Q: The target is the Ribosomal protein eL8/eL30/eS12/Gadd45 domain-containing protein from Characiphysae.

Target sequence: MVNENKSLVEALQSADADGRVTVGVYECAKIMTDDPDSVSFCVLAMDEEFECDIALQIHFTLIQAFCFDNDISIVRVNDVQRLAEIVSAKDETEDCHCLLITSPADGSWEDPALEKLHMFCEESRRSNDWLPEITLPAR

Starting nanobody sequence: EVQLVESGGGLVQPGRSLTLSCAASGFSVSTWSMGWYRQAPGKQRELVAAIYSGLITYADSVKGRFTISRDNAKNSIYLQMNSLRPEDTALYYCAAFHRHTFDAYWGQGTQVTVSS

Here is the predicted structure of the unmutated complex.
């Protein structure tokens, strides 16, 4: 059994410490457009705000379509606040509905936690779950 | 002030093509989410196509026939509609969503009628 919830937290914390996390729907969409090869992993937060916000739903559809077309691993979580705590969002105005992990510039190192997440996403796609949910651990 | 001005609608025969244009002012089309929506009489408004930065999505019913594009220099988006069908008959709206608040702004719409 892959501990995907633990792996997600570890991958986000490691990438955040290394300056490789991008936060925000607009900011993430811009990187996907400008430098898609740098995108390693995507997280969408589908919480109560998402369920009531048609614009957010449209933007998530765009991001999902891009990830599917470019074979970018993507998961959903349902707790925006917990996600913001994990990546130490410092600005109250930061939009934590979408996060990206980008690859290191030299491309030499793969995070073991991130590799487990890629395997989890591949396994989920074989079961026809193209946007698997990960439950973030409490803390 | 935000303004969206659609143009290019009209009456066309099935199988023909039509191009819709939406000229935007008050914001940059490169930084806001924009799209085309349509509403036929007695039906709900539905998404046709959207563009956000370089990301694009289409409704299943128009995939392969319609193409959305953006021209940053003219601050406009377009909808190329090929192989038109009677079921594409609708009032087509240009929409834009504020970069930060996602507040929606709508144009007045342009009518597309596909009929023999």
């Amino acid at each position: 059994m892959v501990n995907e919830n633990k792996s997600l937290v570890e991958a986000l914390q490691s990438a955040d410490a290394d300056g490789r996390v991008t936060v925000g729907v607009y900011e993430c969409a811009k990187i996907m457009t400008d430098d898609p090869d740098s995108v390693s992993f995507c997280v969408l937060a589908m919480d109560e705000e998402f369920e009531c916000d048609i614009a957010l739903q449209i933007h998530f559809t765009l991001i999902q379509a891009f990830c599917f077309d470019n074979d970018i691993s993507i998961v959903r979580v349902n707790d925006v606040q917990r996600l913001a705590e994990i990546v130490s969002a410092k600005d109250e105005t930061e939009d934590c509905h979408c996060l990206l992990i980008t690859s290191p510039a030299d491309g030499s190192w793969e995070d073991p936690a991130l590799e487990k997440l890629h395997m989890f996403c591949e396994e989920s796609r074989r079961s026809n779950d193209w946007l698997p949910e990960i439950t973030l651990p409490a803390r | 002030e935000v303004q969206l001005v659609e143009s290019g609608g009209g009456l066309v025969q099935p199988g023909r093509s039509l191009t819709l244009s939406c000229a935007a002012s008050g914001f940059s089309v490169s930084t806001w989410s924009m799209g085309w929506y349509r509403q036929a009489p007695g039906k709900q408004r539905e998404l046709v196509a959207a563009i956000y930065s370089g990301l694009i999505t289409y409704a299943d019913s128009v995939k392969g026939r319609f193409t959305i594009s953006r021209d940053n220099a003219k601050n406009s988006i377009y909808l190329q509609m090929n192989s038109l069908r009677p079921e594409d008959t609708a009032l087509y709206y240009c929409a834009a969503f504020h970069r930060h608040t996602f507040d929606a702004y709508w144009g007045q719409g342009t009518q597309v009628t596909v009929s023999s």

All structures here, and all verdicts on whether binding rises, falls or holds, are computed rather than measured.

The first round is S33T in the binder's CDR1, numbering each chain sequentially. The serine touches target H59 and hydrogen-bonds to it. What does threonine do?

A: Computed binding goes up, and S33T enters the running best. Threonine keeps both interactions with H59 and also reaches target I58. Its extra methyl group probably adds nonpolar packing while the hydroxyl preserves the bond.

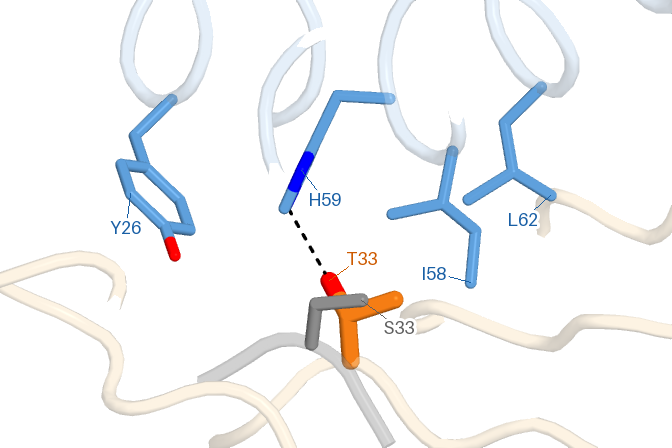
S33T is shown with the old side chain in gray, the new one in orange, and target Y26, I58, H59 and L62 in blue. In every panel, a dashed line is a polar contact in that particular model; the discussion ignores those that don't recur across predictions.

Q: Binder L55, in CDR2, rests against target M32, L62 and F66. How does L55V fare?

A: It falls far behind in the prediction, and no reliable bound arrangement emerges. Valine is shorter and branches next to the backbone, so it may fail to fill this hydrophobic patch.

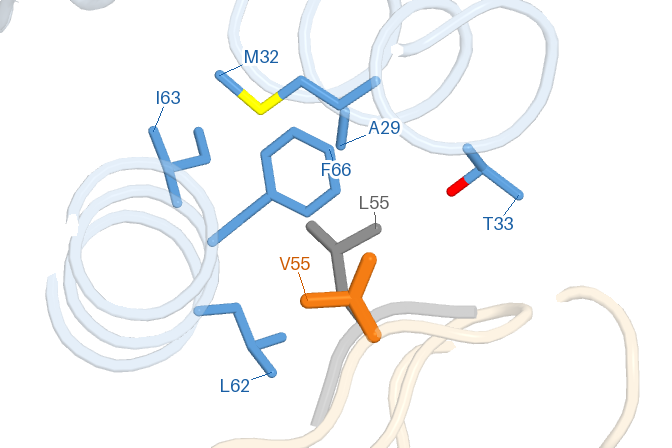
L55V is overlaid on the earlier design's pose, beside target M32, L62, I63 and F66.

Q: Next door, binder I56 only grazes target L62 and A65. What about I56D?

A: The modelled interaction gets weaker, so isoleucine stays. Aspartate grazes the same residues, leaving the contacts no help in explaining the loss. A charge beside this nonpolar surface may be costly.

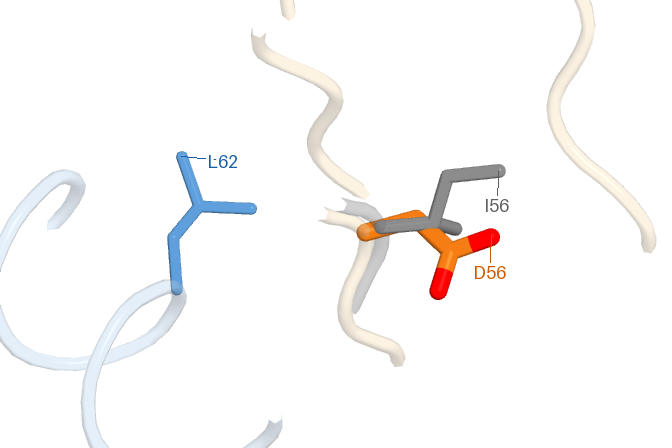
I56D appears beside target L62.

Q: In CDR3, binder F97 lies against target I54, A55 and I58. What happens with F97I?

A: Computed binding drops sharply, and the binder can no longer be placed with confidence. Isoleucine is hydrophobic too, which suggests that this stretch of helix needs the reach and flat face of the ring.

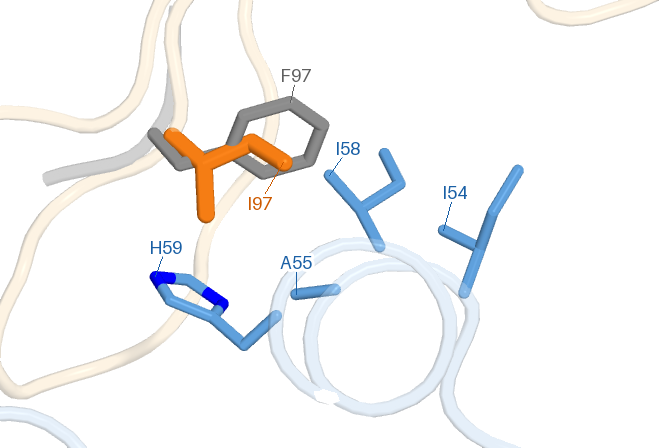
F97I is shown with target I54, A55, I58 and H59.

Q: And F97Q, putting an amide where the ring meets those same residues?

A: This is expected to be a much weaker binder, again without a dependable pose. Glutamine has length but is polar and flexible, probably a poor match for the target's isoleucines. F97 remains.

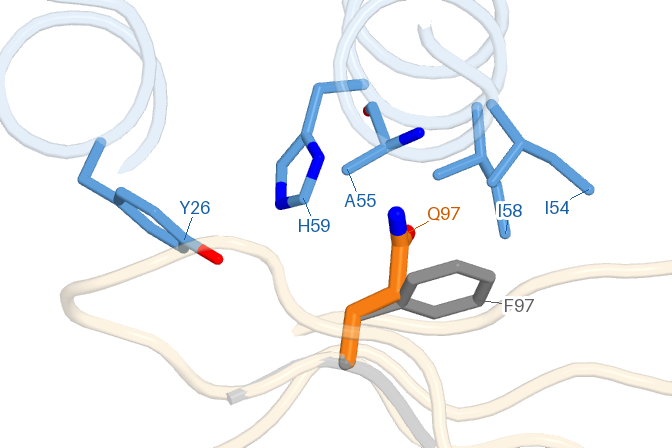
F97Q is laid onto the earlier design's pose, near target I54, A55, I58 and H59.

Q: L55I replaces the binder leucine touching target M32, L62 and F66 with its isomer. What follows?

A: The modelled interaction gets far weaker, and its geometry is too uncertain to assign contacts. Size is unchanged, so shape is the likely issue: like valine, isoleucine branches right beside the backbone.

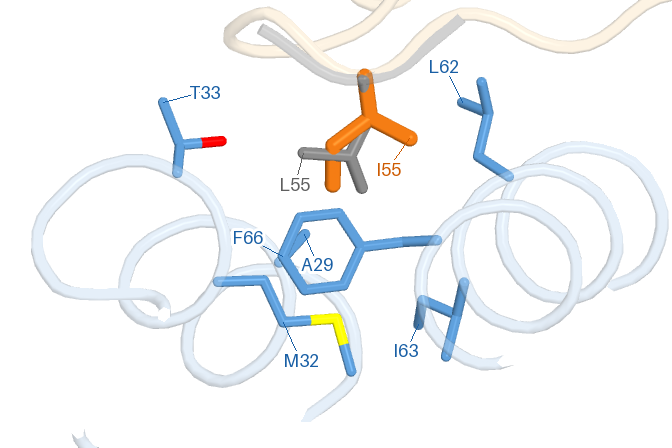
L55I is superimposed on the earlier design's pose, among target M32, L62, I63 and F66.

Q: How about L55R, which offers that same patch a long, charged side chain?

A: It comes out far behind in the prediction, with no trustworthy placement. Burying a charge among hydrophobic residues is presumably expensive. The running best still carries only S33T.

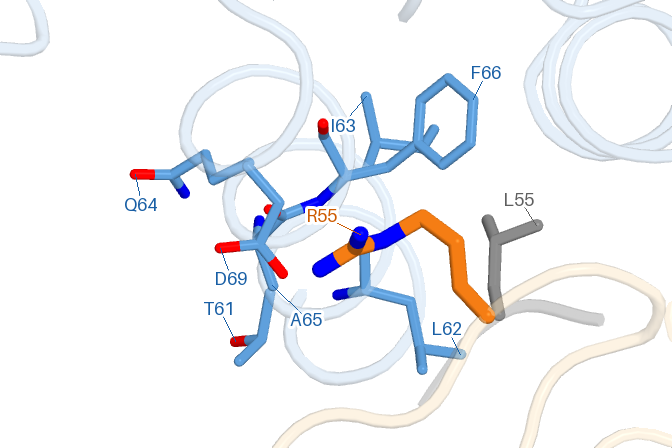
L55R is set onto the earlier design's pose, near target L62, A65, F66 and D69.

Q: In the running best, Y52 of CDR2 contacts target A29. What does Y52L do?

A: Computed binding goes up by a large margin, and Y52L is carried forward. Leucine touches target Y26 as well as A29, and binder F97 gains contact with target H59. A smaller, wholly nonpolar side chain may let the surfaces settle together more snugly.

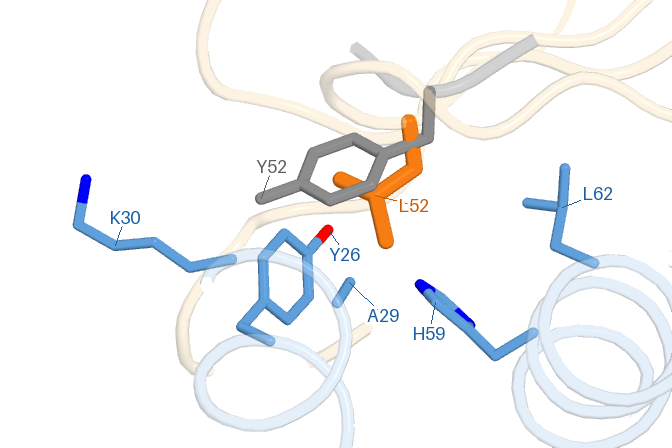
Y52L is drawn with target Y26, A29, K30, H59 and L62.

Q: Its neighbour, binder S53, sits against the target's T33. How does S53L compare?

A: It comes out ahead in the prediction, making the running best S33T/Y52L/S53L. Leucine spreads across target Y26, A29, K30 and T33. It probably helps by covering successive helical turns that serine is too short to span.

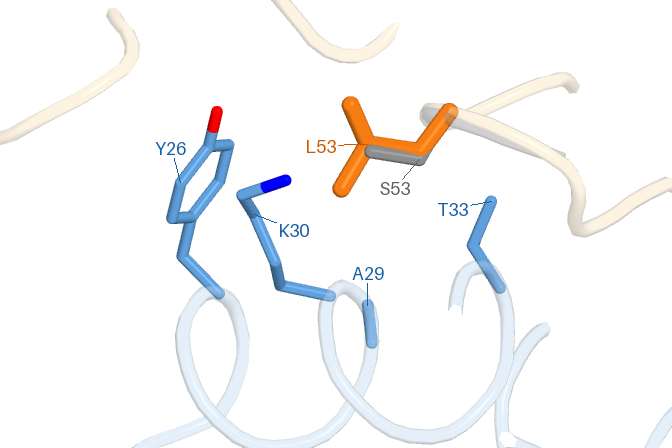
S53L is shown alongside target Y26, A29, K30 and T33.

Q: Further along CDR2, binder T57 meets target T61 and L62. What comes of T57S?

A: Computed binding is essentially unchanged, so threonine stays. Serine touches the same residues, suggesting that the methyl group contributes little here.

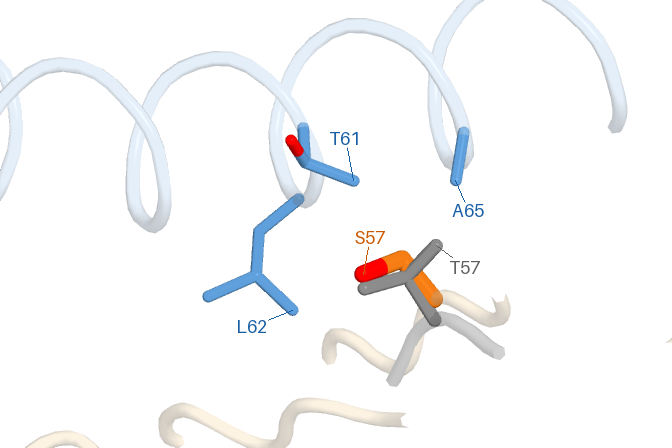
T57S appears with target T61, L62 and A65.

Q: The binder's own T33 leans on target I58 and H59 and hydrogen-bonds to the latter. What about T33P?

A: The modelled interaction gets much weaker. Proline still touches H59 but loses the hydrogen bond and the I58 contact. Binder L47 also loses target I58, although binder F102 picks up target L56. The missing hydroxyl and reduced packing are plausible causes, and proline may also strain the backbone.

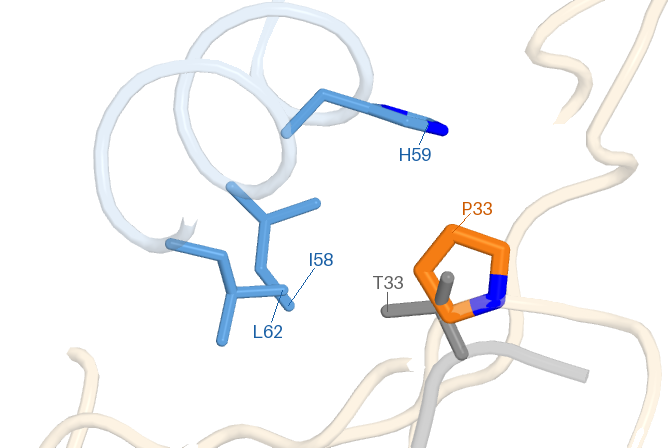
T33P is shown near target I58, H59 and L62.

Q: Binder G54, in CDR2, hydrogen-bonds through its backbone to target T33. How does G54T turn out?

A: It is about level in the prediction and is not kept. Threonine both hydrogen-bonds to target T33 and rests against it, but the added contact brings no evident benefit.

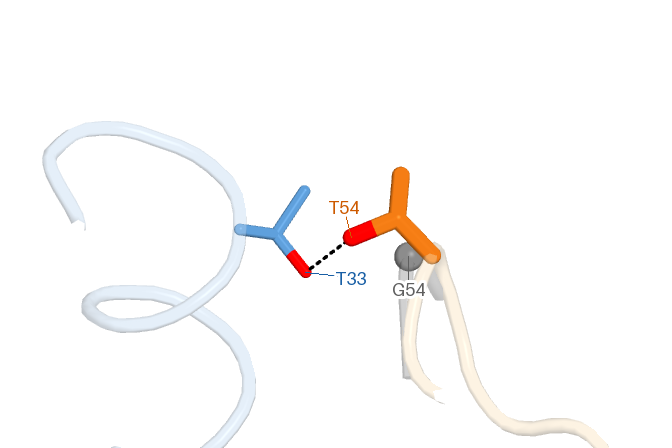
G54T is drawn beside target T33.

Q: Back at binder T57, against target T61 and L62, what does T57V do?

A: The modelled interaction holds steady, and the running best is unchanged. Valine keeps those contacts and adds target A65. With serine also tolerated, neither the hydroxyl nor the branching seems essential.

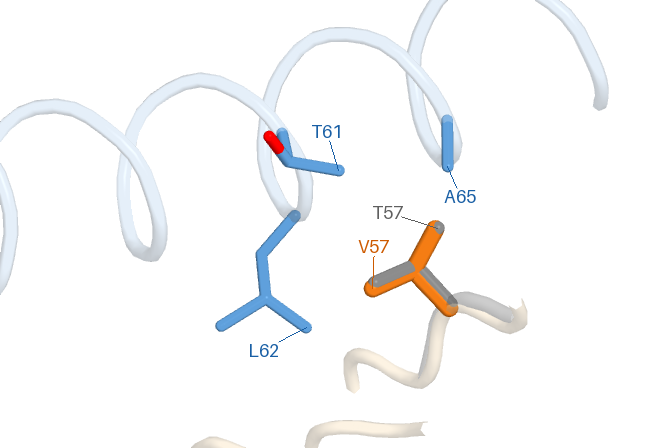
T57V is shown with target T61, L62 and A65.

Q: Binder L52 now nestles against target Y26 and A29. What is the result of L52K?

A: Computed binding goes down, so leucine stays. Lysine retains those contacts and reaches target H59, while binder H100 gains target Y26 and binder F102 gains target L56. The added contacts do not explain a loss, but partly shielding lysine's charge from water may cost more than they return.

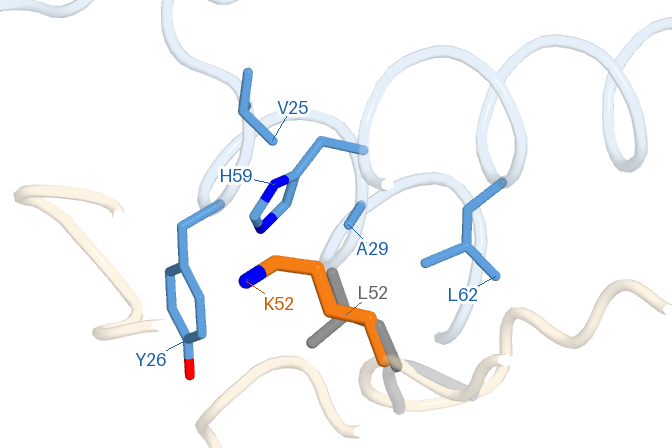
L52K appears among target V25, Y26, A29, H59 and L62.

Q: In CDR1, binder T31 just brushes target Y26. What about T31I?

A: It is expected to bind about equally well and is not adopted. Isoleucine also only skims Y26, so the position is probably too peripheral for extra hydrophobic bulk to matter.

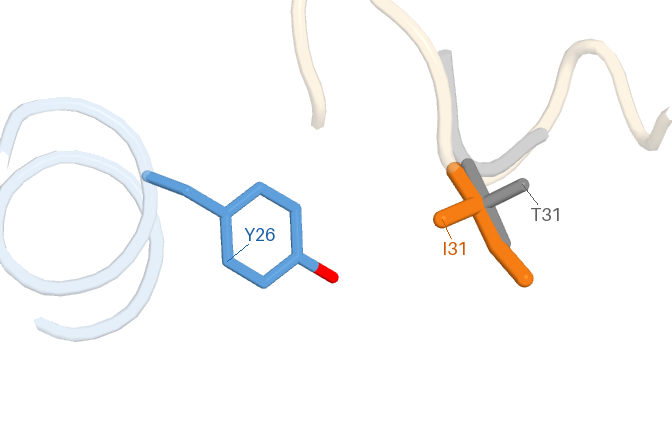
T31I is shown next to target Y26.

Q: T33H changes the binder threonine that touches target I58 and hydrogen-bonds to target H59. How does it fare?

A: It lands far behind in the prediction. Histidine keeps the contacts and a bond to H59, and even adds target L62. However, binder Y37, A50 and L52 lose their contacts with target I54, I58 and Y26, respectively. The larger ring likely wedges the surrounding interface apart.

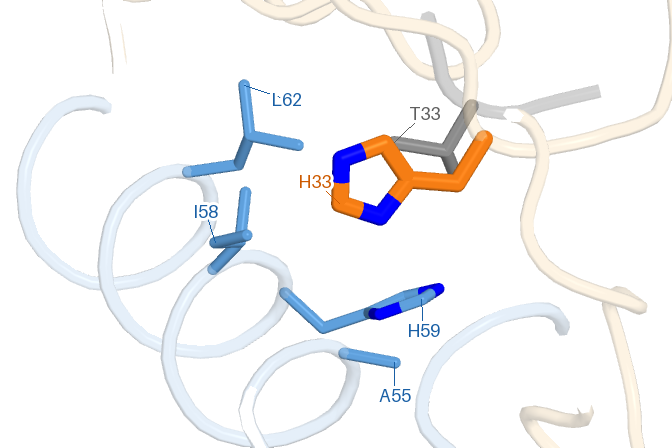
T33H is drawn with target A55, I58, H59 and L62.

Q: What does G54K do at the binder glycine whose backbone bonds to target T33?

A: Computed binding stays about the same, and glycine is retained. Lysine preserves the backbone hydrogen bond and lies against that threonine. Given the similar result for G54T, there seems to be room for a side chain, perhaps with its tip in water.

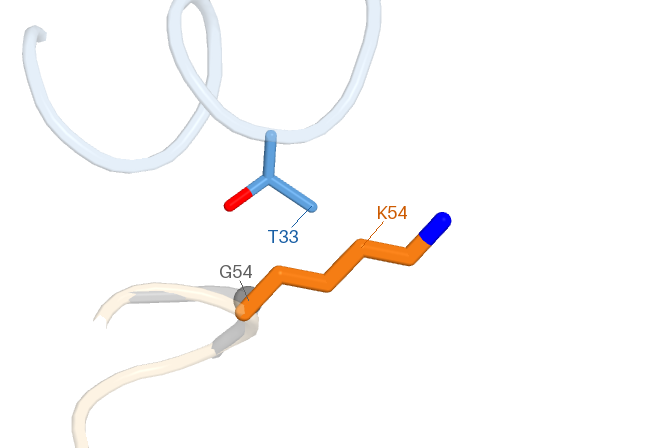
G54K appears beside target T33.

Q: In CDR3, binder F102 contacts target V25, A55 and H59. What happens with F102T?

A: The prediction is roughly a tie, so F102 stays. Threonine gives up those contacts and touches target D53 instead. Either the ring contributes little or the new contact compensates; the contacts alone cannot say which.

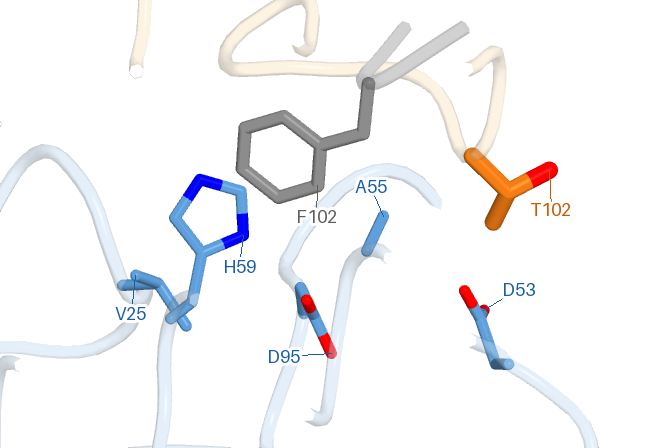
F102T is shown with target V25, D53, A55, H59 and D95.

Q: Which design is best overall?

A: The one carrying S33T/Y52L/S53L, which is expected to be a much stronger binder than the starting nanobody.

Its sequence: EVQLVESGGGLVQPGRSLTLSCAASGFSVSTWTMGWYRQAPGKQRELVAAILLGLITYADSVKGRFTISRDNAKNSIYLQMNSLRPEDTALYYCAAFHRHTFDAYWGQGTQVTVSS

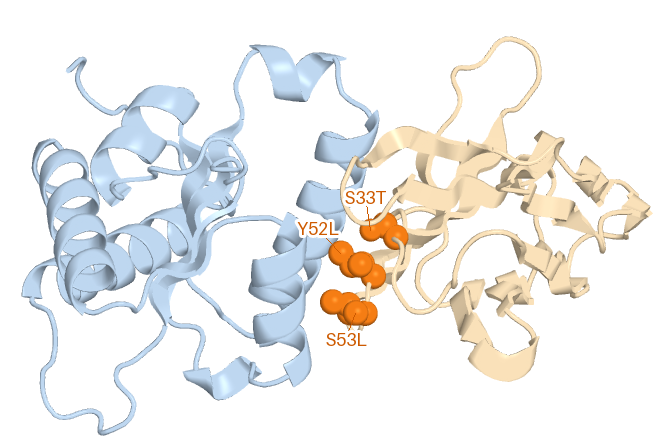
The whole final complex shows the target in pale blue and the binder in pale orange, with the S33T/Y52L/S53L side chains as orange spheres.

Q: What does this target want from a binder?

A: The predictions favor closely fitting nonpolar side chains across its helices. In CDR2, that means leucine at 52 against target Y26 and A29, leucine at 53 along the helix from target Y26 to T33, and leucine at 55 in the patch formed by target A29, M32, L62, I63 and F66. In CDR3, they favor phenylalanine at 97 over target I54, A55, I58 and H59. Binder position 33 does best with threonine, which is small, hydrogen-bonds to target H59 and packs against I58. Framework residues Y37, L47 and W106 also cover the region around target I54 and I58, though no substitution tests their importance.

Binder positions 31, 54, 57 and 102 tolerate the alternatives tried, with no predicted gain. The predictions argue against lysine or tyrosine at 52, aspartate at 56, arginine at 55, glutamine at 97, and proline or histidine at 33. Hydrophobicity alone is not enough, since valine or isoleucine at 55 and isoleucine at 97 all sharply lower computed binding. At those positions, the predictions favor the particular shapes of leucine and phenylalanine.